Engineer: The target is a bacterial BolA family transcriptional regulator: MNANDIKSILTSVFNPSQIEVVDDSGRHKRHKEAKTHGGGHYSVRIVSEMFAGKTLIERHQMIYQALVMPRPEIHALSIVARIEKEI

The starting minibinder is: MSEEEEVAAALLNVIMEYVYGDFDEDEKEKLFRRALKFLRKRYGDEFSDEELEKALRKLLKELEETPGFNLDNVDPEELIEDFRITARRVKEEQ

Structure prediction before any mutation:
């Protein structure tokens, strides 16, 4: 599972007007971290009207559920989830 | 989105990475340093370290009260202490 797979899943579930998924694993490359889990770091920016009326925590919950978190392929996930009127 | 909501969103991401990320102590420090750098770049000194800590505590309490999140492997006071240590070190470096 990679950034494109995450983007595809989130697009299918949330039908967003904007979505960007970035693999941030390279920012931590210099540190000799034992990759005990082998997963990557991803940043997700997503704009979907399905988040309307949802709290910050509820929006994270919706995304985690869509990705079936926790998963070994995703070590860390940073989320910005908004609706159109918030951008 | 208000500035306070954007700060809360950034801090929630920090909590979730701390919880799910299986980080060692160096990685936890870098996590908090990255968050502090981001918030200082975006908002300057609008939010004190004490205000950021209070926001972290509020989010941790809300997460404990939310069904479907498992925080059993995380001590909230340890997370807060790791934040305090990092914030103090960053301030001392200035």

Analyst: Every structure and outcome here comes from a model's prediction of the interface, with nothing measured in a lab.

Engineer: In the first trial, does p.Tyr20His + p.Phe23Tyr in the binder leave binding unchanged?

Analyst: No, predicted binding goes down, so the starting design remains the incumbent, our best so far. Binder Tyr20 rests against target Tyr64 and Pro70, whereas histidine only grazes target His75. At binder position 23, tyrosine keeps target His75 but trades His41 for Ala76. Either substitution could be responsible.

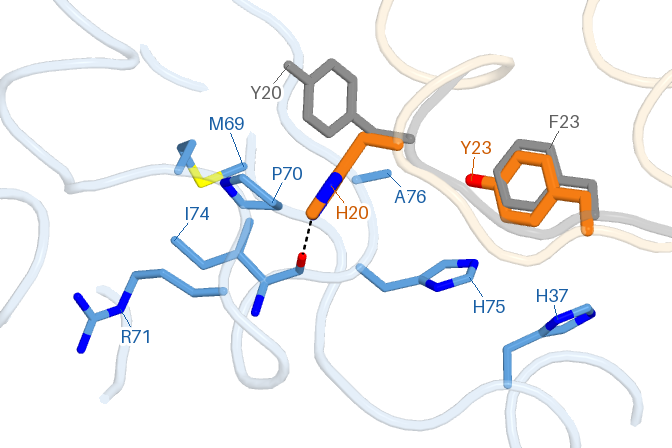
Substitutions p.Tyr20His + p.Phe23Tyr near target Pro70, His75 and Ala76, with old side chains gray, new ones orange and target residues blue. Here and below, any dashes link polar atoms that lie close in one sampled model; a bond that most other predictions lack is treated as absent in the text.

Engineer: I'm worried p.Met16Val might wreck binding. Should I be?

Analyst: Yes, binding is predicted to worsen sharply, with no reliable placement of the binder. Met16, in its first helix, leans on target Tyr64. Short, branched valine probably cannot reach that ring.

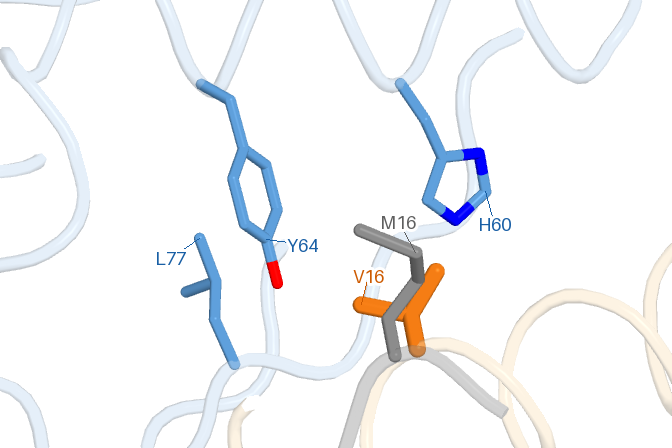
Substitution p.Met16Val with target His60, Tyr64 and Leu77.

Engineer: How does p.Leu63Val alter the interaction?

Analyst: The predicted interaction is enhanced, and this becomes the incumbent. Both side chains, in the binder's third helix, contact target Ile57, while binder Gly21 loses its backbone hydrogen bond to target His75. These contacts don't explain the gain.

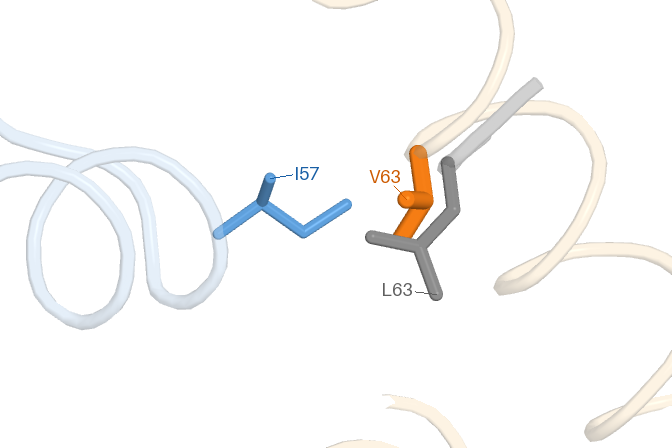
Substitution p.Leu63Val beside target Ile57.

Engineer: Is p.Arg34Gln affinity-enhancing, affinity-reducing or neutral?

Analyst: Affinity-reducing, by prediction. Arg34, in the binder's second helix, only brushes target Arg27 and His28, and glutamine makes no lasting contact. Length or positive charge may matter, though such faint contacts are thin evidence.

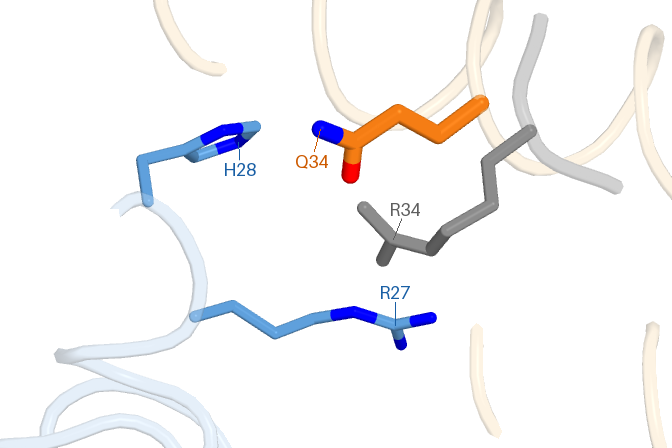
Substitution p.Arg34Gln near target Arg27 and His28.

Engineer: Does p.Phe23Tyr alone make this a weaker binder?

Analyst: Yes, it is predicted to be weaker. In the incumbent, this binder loop residue lies against target His75 and Ala76, as does tyrosine. The added hydroxyl may be poorly accommodated, but the contacts show no cause.

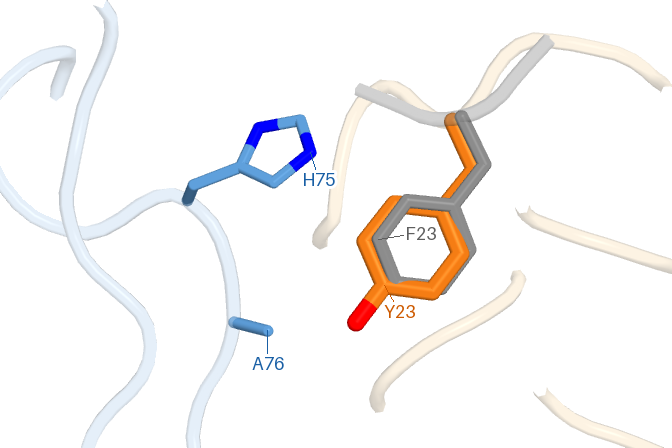
Substitution p.Phe23Tyr against target His75 and Ala76.

Engineer: What's the verdict on p.Asn13Met + p.Arg34Asp?

Analyst: Unfavorable, with much weaker predicted binding. Asn13, in the binder's first helix, sits against target strand residues Ser78 and Ile79 and hydrogen-bonds to the Ile79 backbone. Methionine loses that bond and just skims target Leu77 and Ser78. Binder Asp34 has no steady partner, and binder Phe23 leaves target Ala76, though Met16 gains target His60. This trial cannot separate the two substitutions.

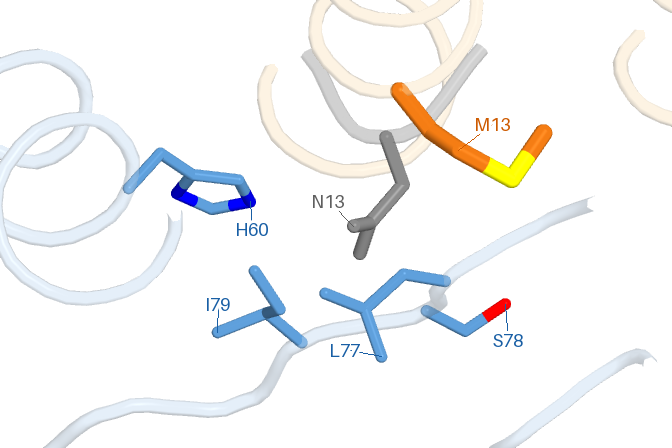
Substitution p.Asn13Met with target Leu77, Ser78 and Ile79.

Engineer: Does p.Asn13Val leave binding unchanged?

Analyst: No, predicted binding drops steeply, and the model finds no convincing complex. Valine's side chain cannot hydrogen-bond, so it presumably forfeits the link to the target's Ile79 backbone.

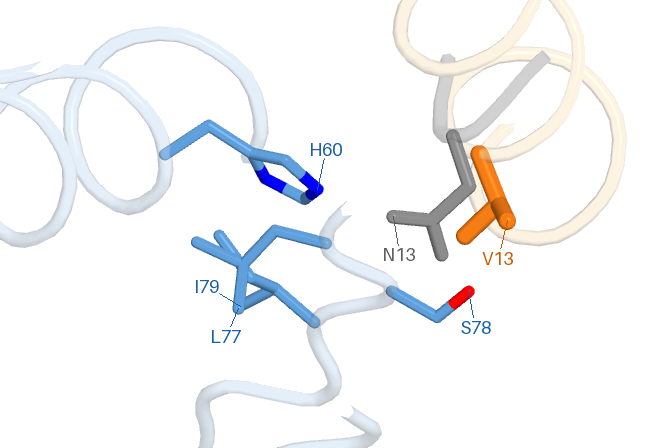
Substitution p.Asn13Val with target Ser78 and Ile79.

Engineer: Should I worry about p.Leu12Tyr?

Analyst: Yes, binding is expected to be far worse, and the binder's placement becomes uncertain. Leu12, in its first helix, nestles against target Leu56, Ile57 and His60. Tyrosine is probably too bulky and polar for that largely hydrophobic helical patch.

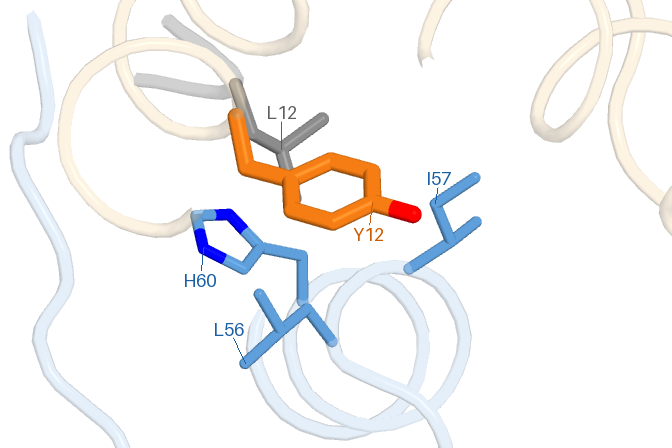
Substitution p.Leu12Tyr with target Leu56, Ile57 and His60.

Engineer: State how p.Phe69Trp alters the interaction.

Analyst: The modelled interaction is diminished. Binder loop residue Phe69 contacts target Ile57 and Gln61, and tryptophan extends to His60 and Tyr64 as well. Touching more of the target doesn't help here, perhaps because the larger ring fits awkwardly.

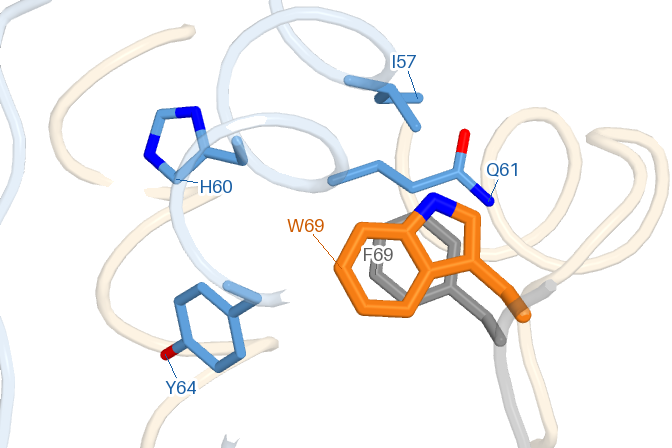
Substitution p.Phe69Trp with target Ile57, His60, Gln61 and Tyr64.

Engineer: How would you classify p.Asn13Met by itself?

Analyst: Strongly affinity-reducing in the prediction, with no dependable binding arrangement. It does harm even with binder Arg34 intact. Methionine, like valine, lacks the amide that bonds to the target's Ile79 backbone, which may explain both losses.

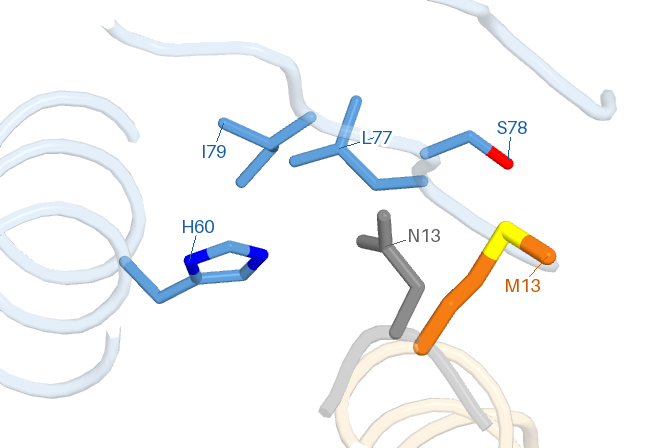
Substitution p.Asn13Met with target His60, Ser78 and Ile79.

Engineer: I wonder whether p.Tyr20Asn + p.Asp22Leu makes a weaker binder.

Analyst: Yes, far weaker by prediction, and no trustworthy complex emerges. The pair removes the binder ring that meets target Tyr64 and Pro70, along with a loop charge that grazes target His75. Losing the ring is a plausible cause, but it isn't isolated.

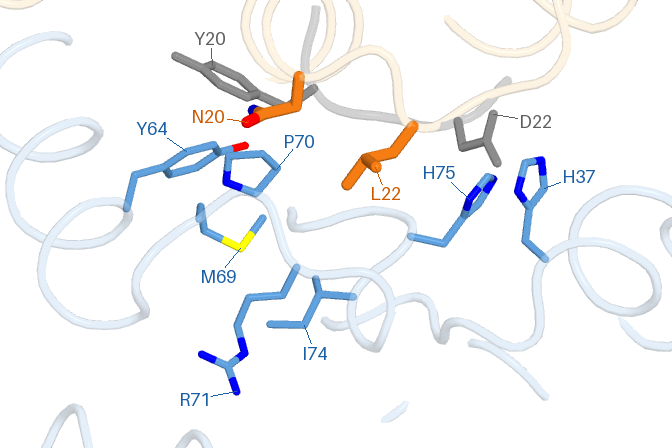
Substitutions p.Tyr20Asn + p.Asp22Leu near target Tyr64, Pro70 and His75.

Engineer: And the verdict on p.Asp22Asn?

Analyst: Unfavorable, with weaker predicted binding. Either residue only brushes target His75, but other contacts shift. Binder Met16 gains target His60 and binder Glu17 bonds to the target's Leu77 backbone, while binder Asn13 and Tyr20 lose packing against target Ile79 and Pro70, respectively. The aspartate may help seat the binder indirectly.

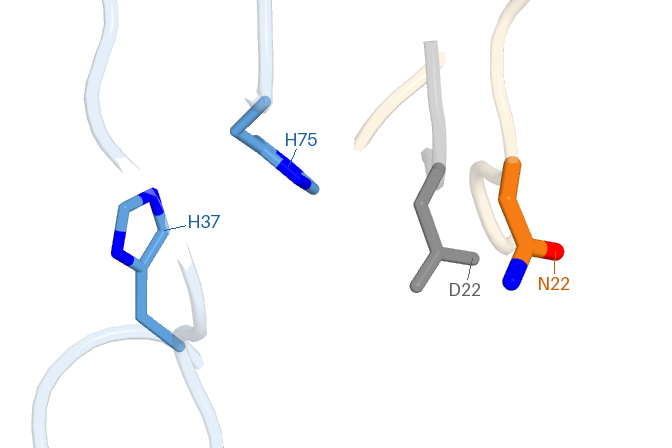
Substitution p.Asp22Asn near target His37 and His75.

Engineer: Is binding unchanged with p.Leu12Lys?

Analyst: No, predicted binding falls heavily, and the model cannot place the binder with confidence. Lysine would push a charge against target Leu56, Ile57 and His60. Together with the tyrosine trial, this suggests the patch prefers a modest, nonpolar side chain.

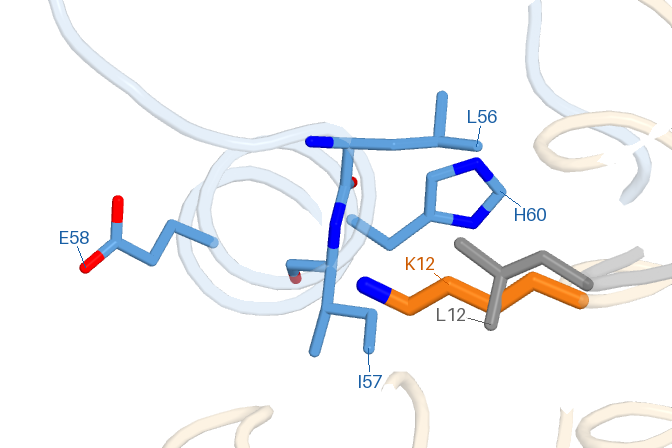
Substitution p.Leu12Lys laid onto the incumbent's pose, with target Leu56, Ile57 and His60.

Engineer: Might p.Asn13Ser + p.Met16Gln wreck binding?

Analyst: Yes, it is predicted to worsen greatly, leaving no credible pose. Serine may be too short to reach the target's Ile79 backbone, and glutamine puts a polar group where methionine meets target Tyr64. Either or both could account for it.

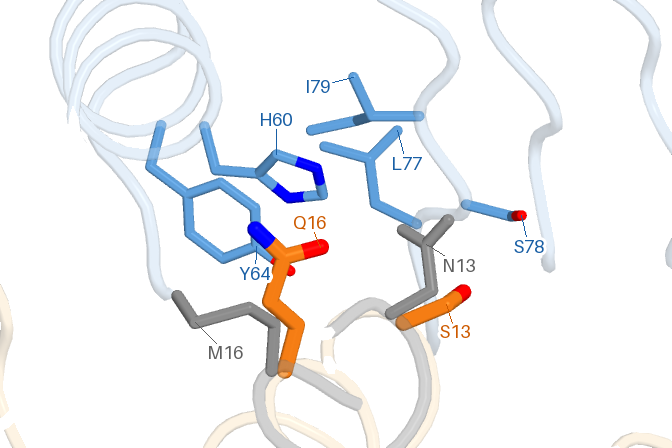
Substitutions p.Asn13Ser + p.Met16Gln laid onto the incumbent's pose, with target Tyr64, Ser78 and Ile79.

Engineer: What does p.Ala9Glu do to the interaction?

Analyst: It enhances the predicted interaction and joins Val63 in the incumbent. Ala9, in the binder's first helix, touches target Leu56. Glutamate instead reaches the target's strand, lying along Val80 and forming a salt bridge with Arg82, while binder Met1 picks up target Leu56. The charge pairing probably drives the gain.

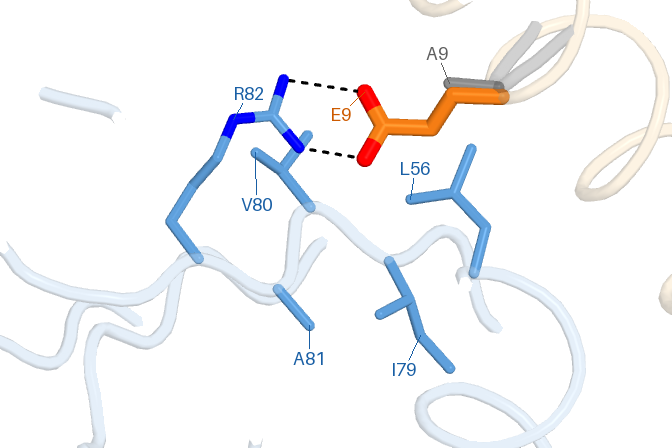
Substitution p.Ala9Glu with target Leu56, Val80 and Arg82.

Engineer: Classify p.Arg33Leu + p.Phe69Ile.

Analyst: Affinity-enhancing, the model predicts, and both enter the incumbent. Position 33, in the binder's second helix, has no steady target contact before or after. Binder Ile69 keeps target Gln61 but gives up Ile57. Elsewhere, binder Glu9 gains packing against target Leu56 and a hydrogen bond to His60, and binder Met1 bonds backbone to backbone with target Glu86, while binder Glu17 loses packing against target Leu77. The binder may settle differently, but neither substitution can be credited alone.

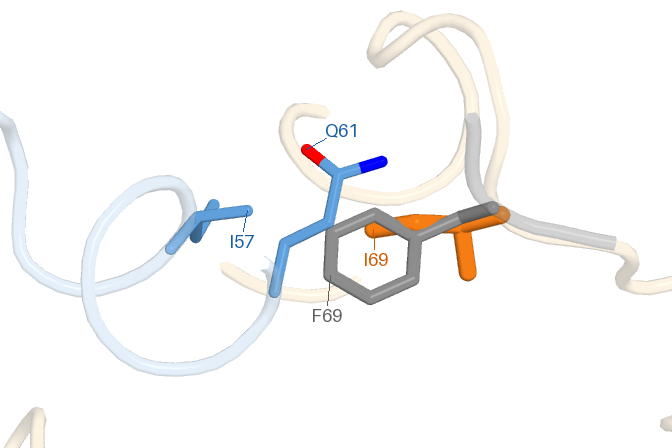
Substitution p.Phe69Ile beside target Ile57 and Gln61.

Engineer: Would p.Lys30Glu make it a weaker binder?

Analyst: Not weaker, just about equivalent in the prediction, so the incumbent stays. Neither residue, in the binder's second helix, holds a target contact, which may be why reversing the charge matters little. Binder Tyr20 loses target Pro70 without evident cost.

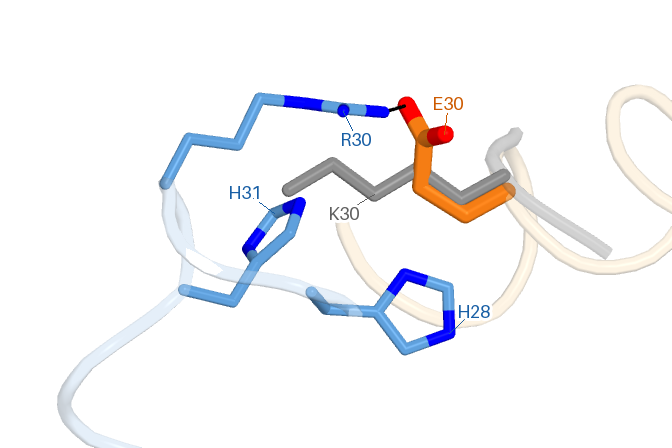
Substitution p.Lys30Glu near target His28, Arg30 and His31.

Engineer: What's the binding verdict on p.Glu27Asp?

Analyst: Unfavorable: predicted binding weakens. Glu27, in the binder's second helix, hydrogen-bonds to target His75 in the incumbent. Aspartate keeps the charge but makes no lasting contact, probably because it is one carbon too short.

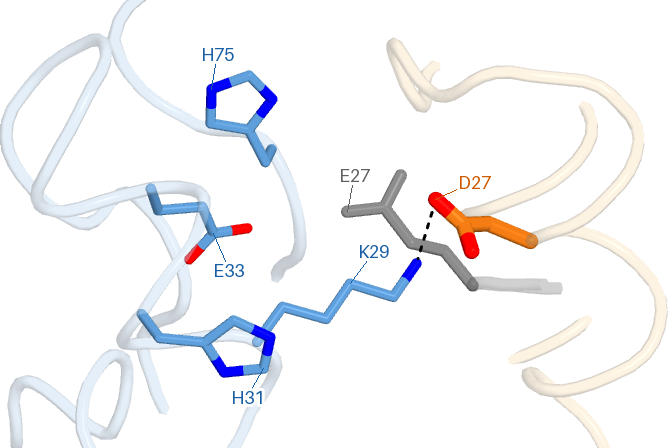
Substitution p.Glu27Asp with target Glu33 and His75.

Engineer: Does p.Glu17Gln leave binding unchanged?

Analyst: No, predicted binding goes up, and this becomes the incumbent. Glu17, in the binder's first helix, only skims target Tyr64, Ala76 and Leu77. Glutamine hydrogen-bonds to target Ser78 and the Leu77 backbone. Its neutral amide can both donate and accept hydrogen bonds, which probably suits this strand better than a carboxylate.

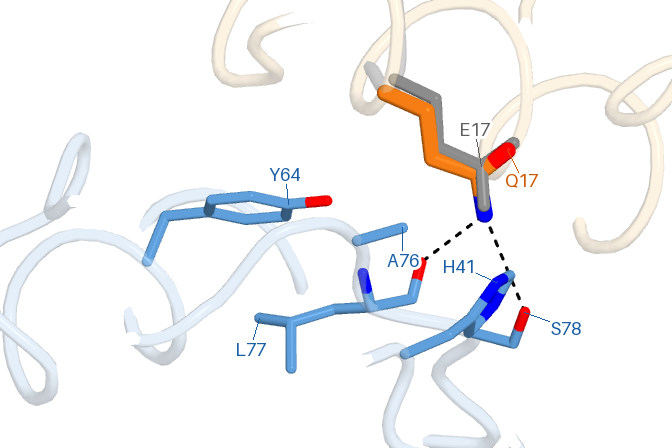
Substitution p.Glu17Gln with target Ala76, Leu77 and Ser78.

Engineer: Which design comes out best overall?

Analyst: The one carrying p.Ala9Glu + p.Glu17Gln + p.Arg33Leu + p.Leu63Val + p.Phe69Ile. Its modelled interface is confident, and it is predicted to bind far better than the starting design.

Its sequence is: MSEEEEVAEALLNVIMQYVYGDFDEDEKEKLFLRALKFLRKRYGDEFSDEELEKALRKLLKEVEETPGINLDNVDPEELIEDFRITARRVKEEQ

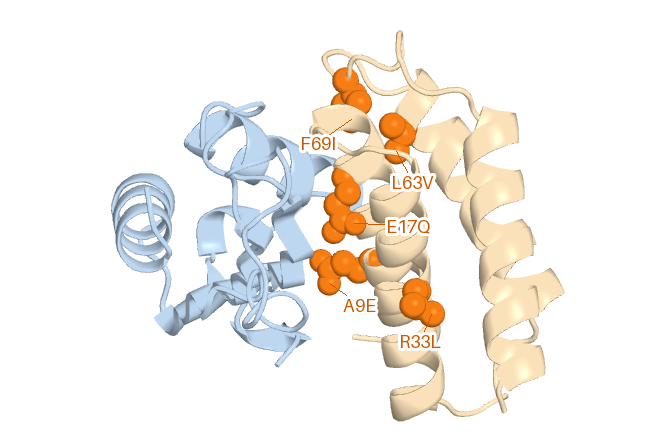
The whole final complex, with the target pale blue, the binder pale orange and side chains that differ from the start as orange spheres.

Engineer: What does this target want from a binder?

Analyst: The predictions favor a binder helix that meets the target's helix with nonpolar side chains and its strand with polar ones. That means binder Leu12 against target Leu56, Ile57 and His60, and binder Met16, probably with Tyr20, against target Tyr64. Along the strand, binder Asn13 and Gln17 offer amides to the backbone of target Ile79 and Leu77, and binder Glu9 pairs with target Arg82.

Around that core, they favor binder Phe23 and Glu27 at target His75, with Asp22 retained nearby, and binder Arg34, which in the final model forms a salt bridge with target Asp24. Binder Val63 suits target Ile57, while Ile69 at target Gln61 is supported only together with Leu33.

The predictions argue against bulk or charge at binder position 12, replacing Asn13, shortening Met16 or Glu27, and enlarging the rings at 23 or 69.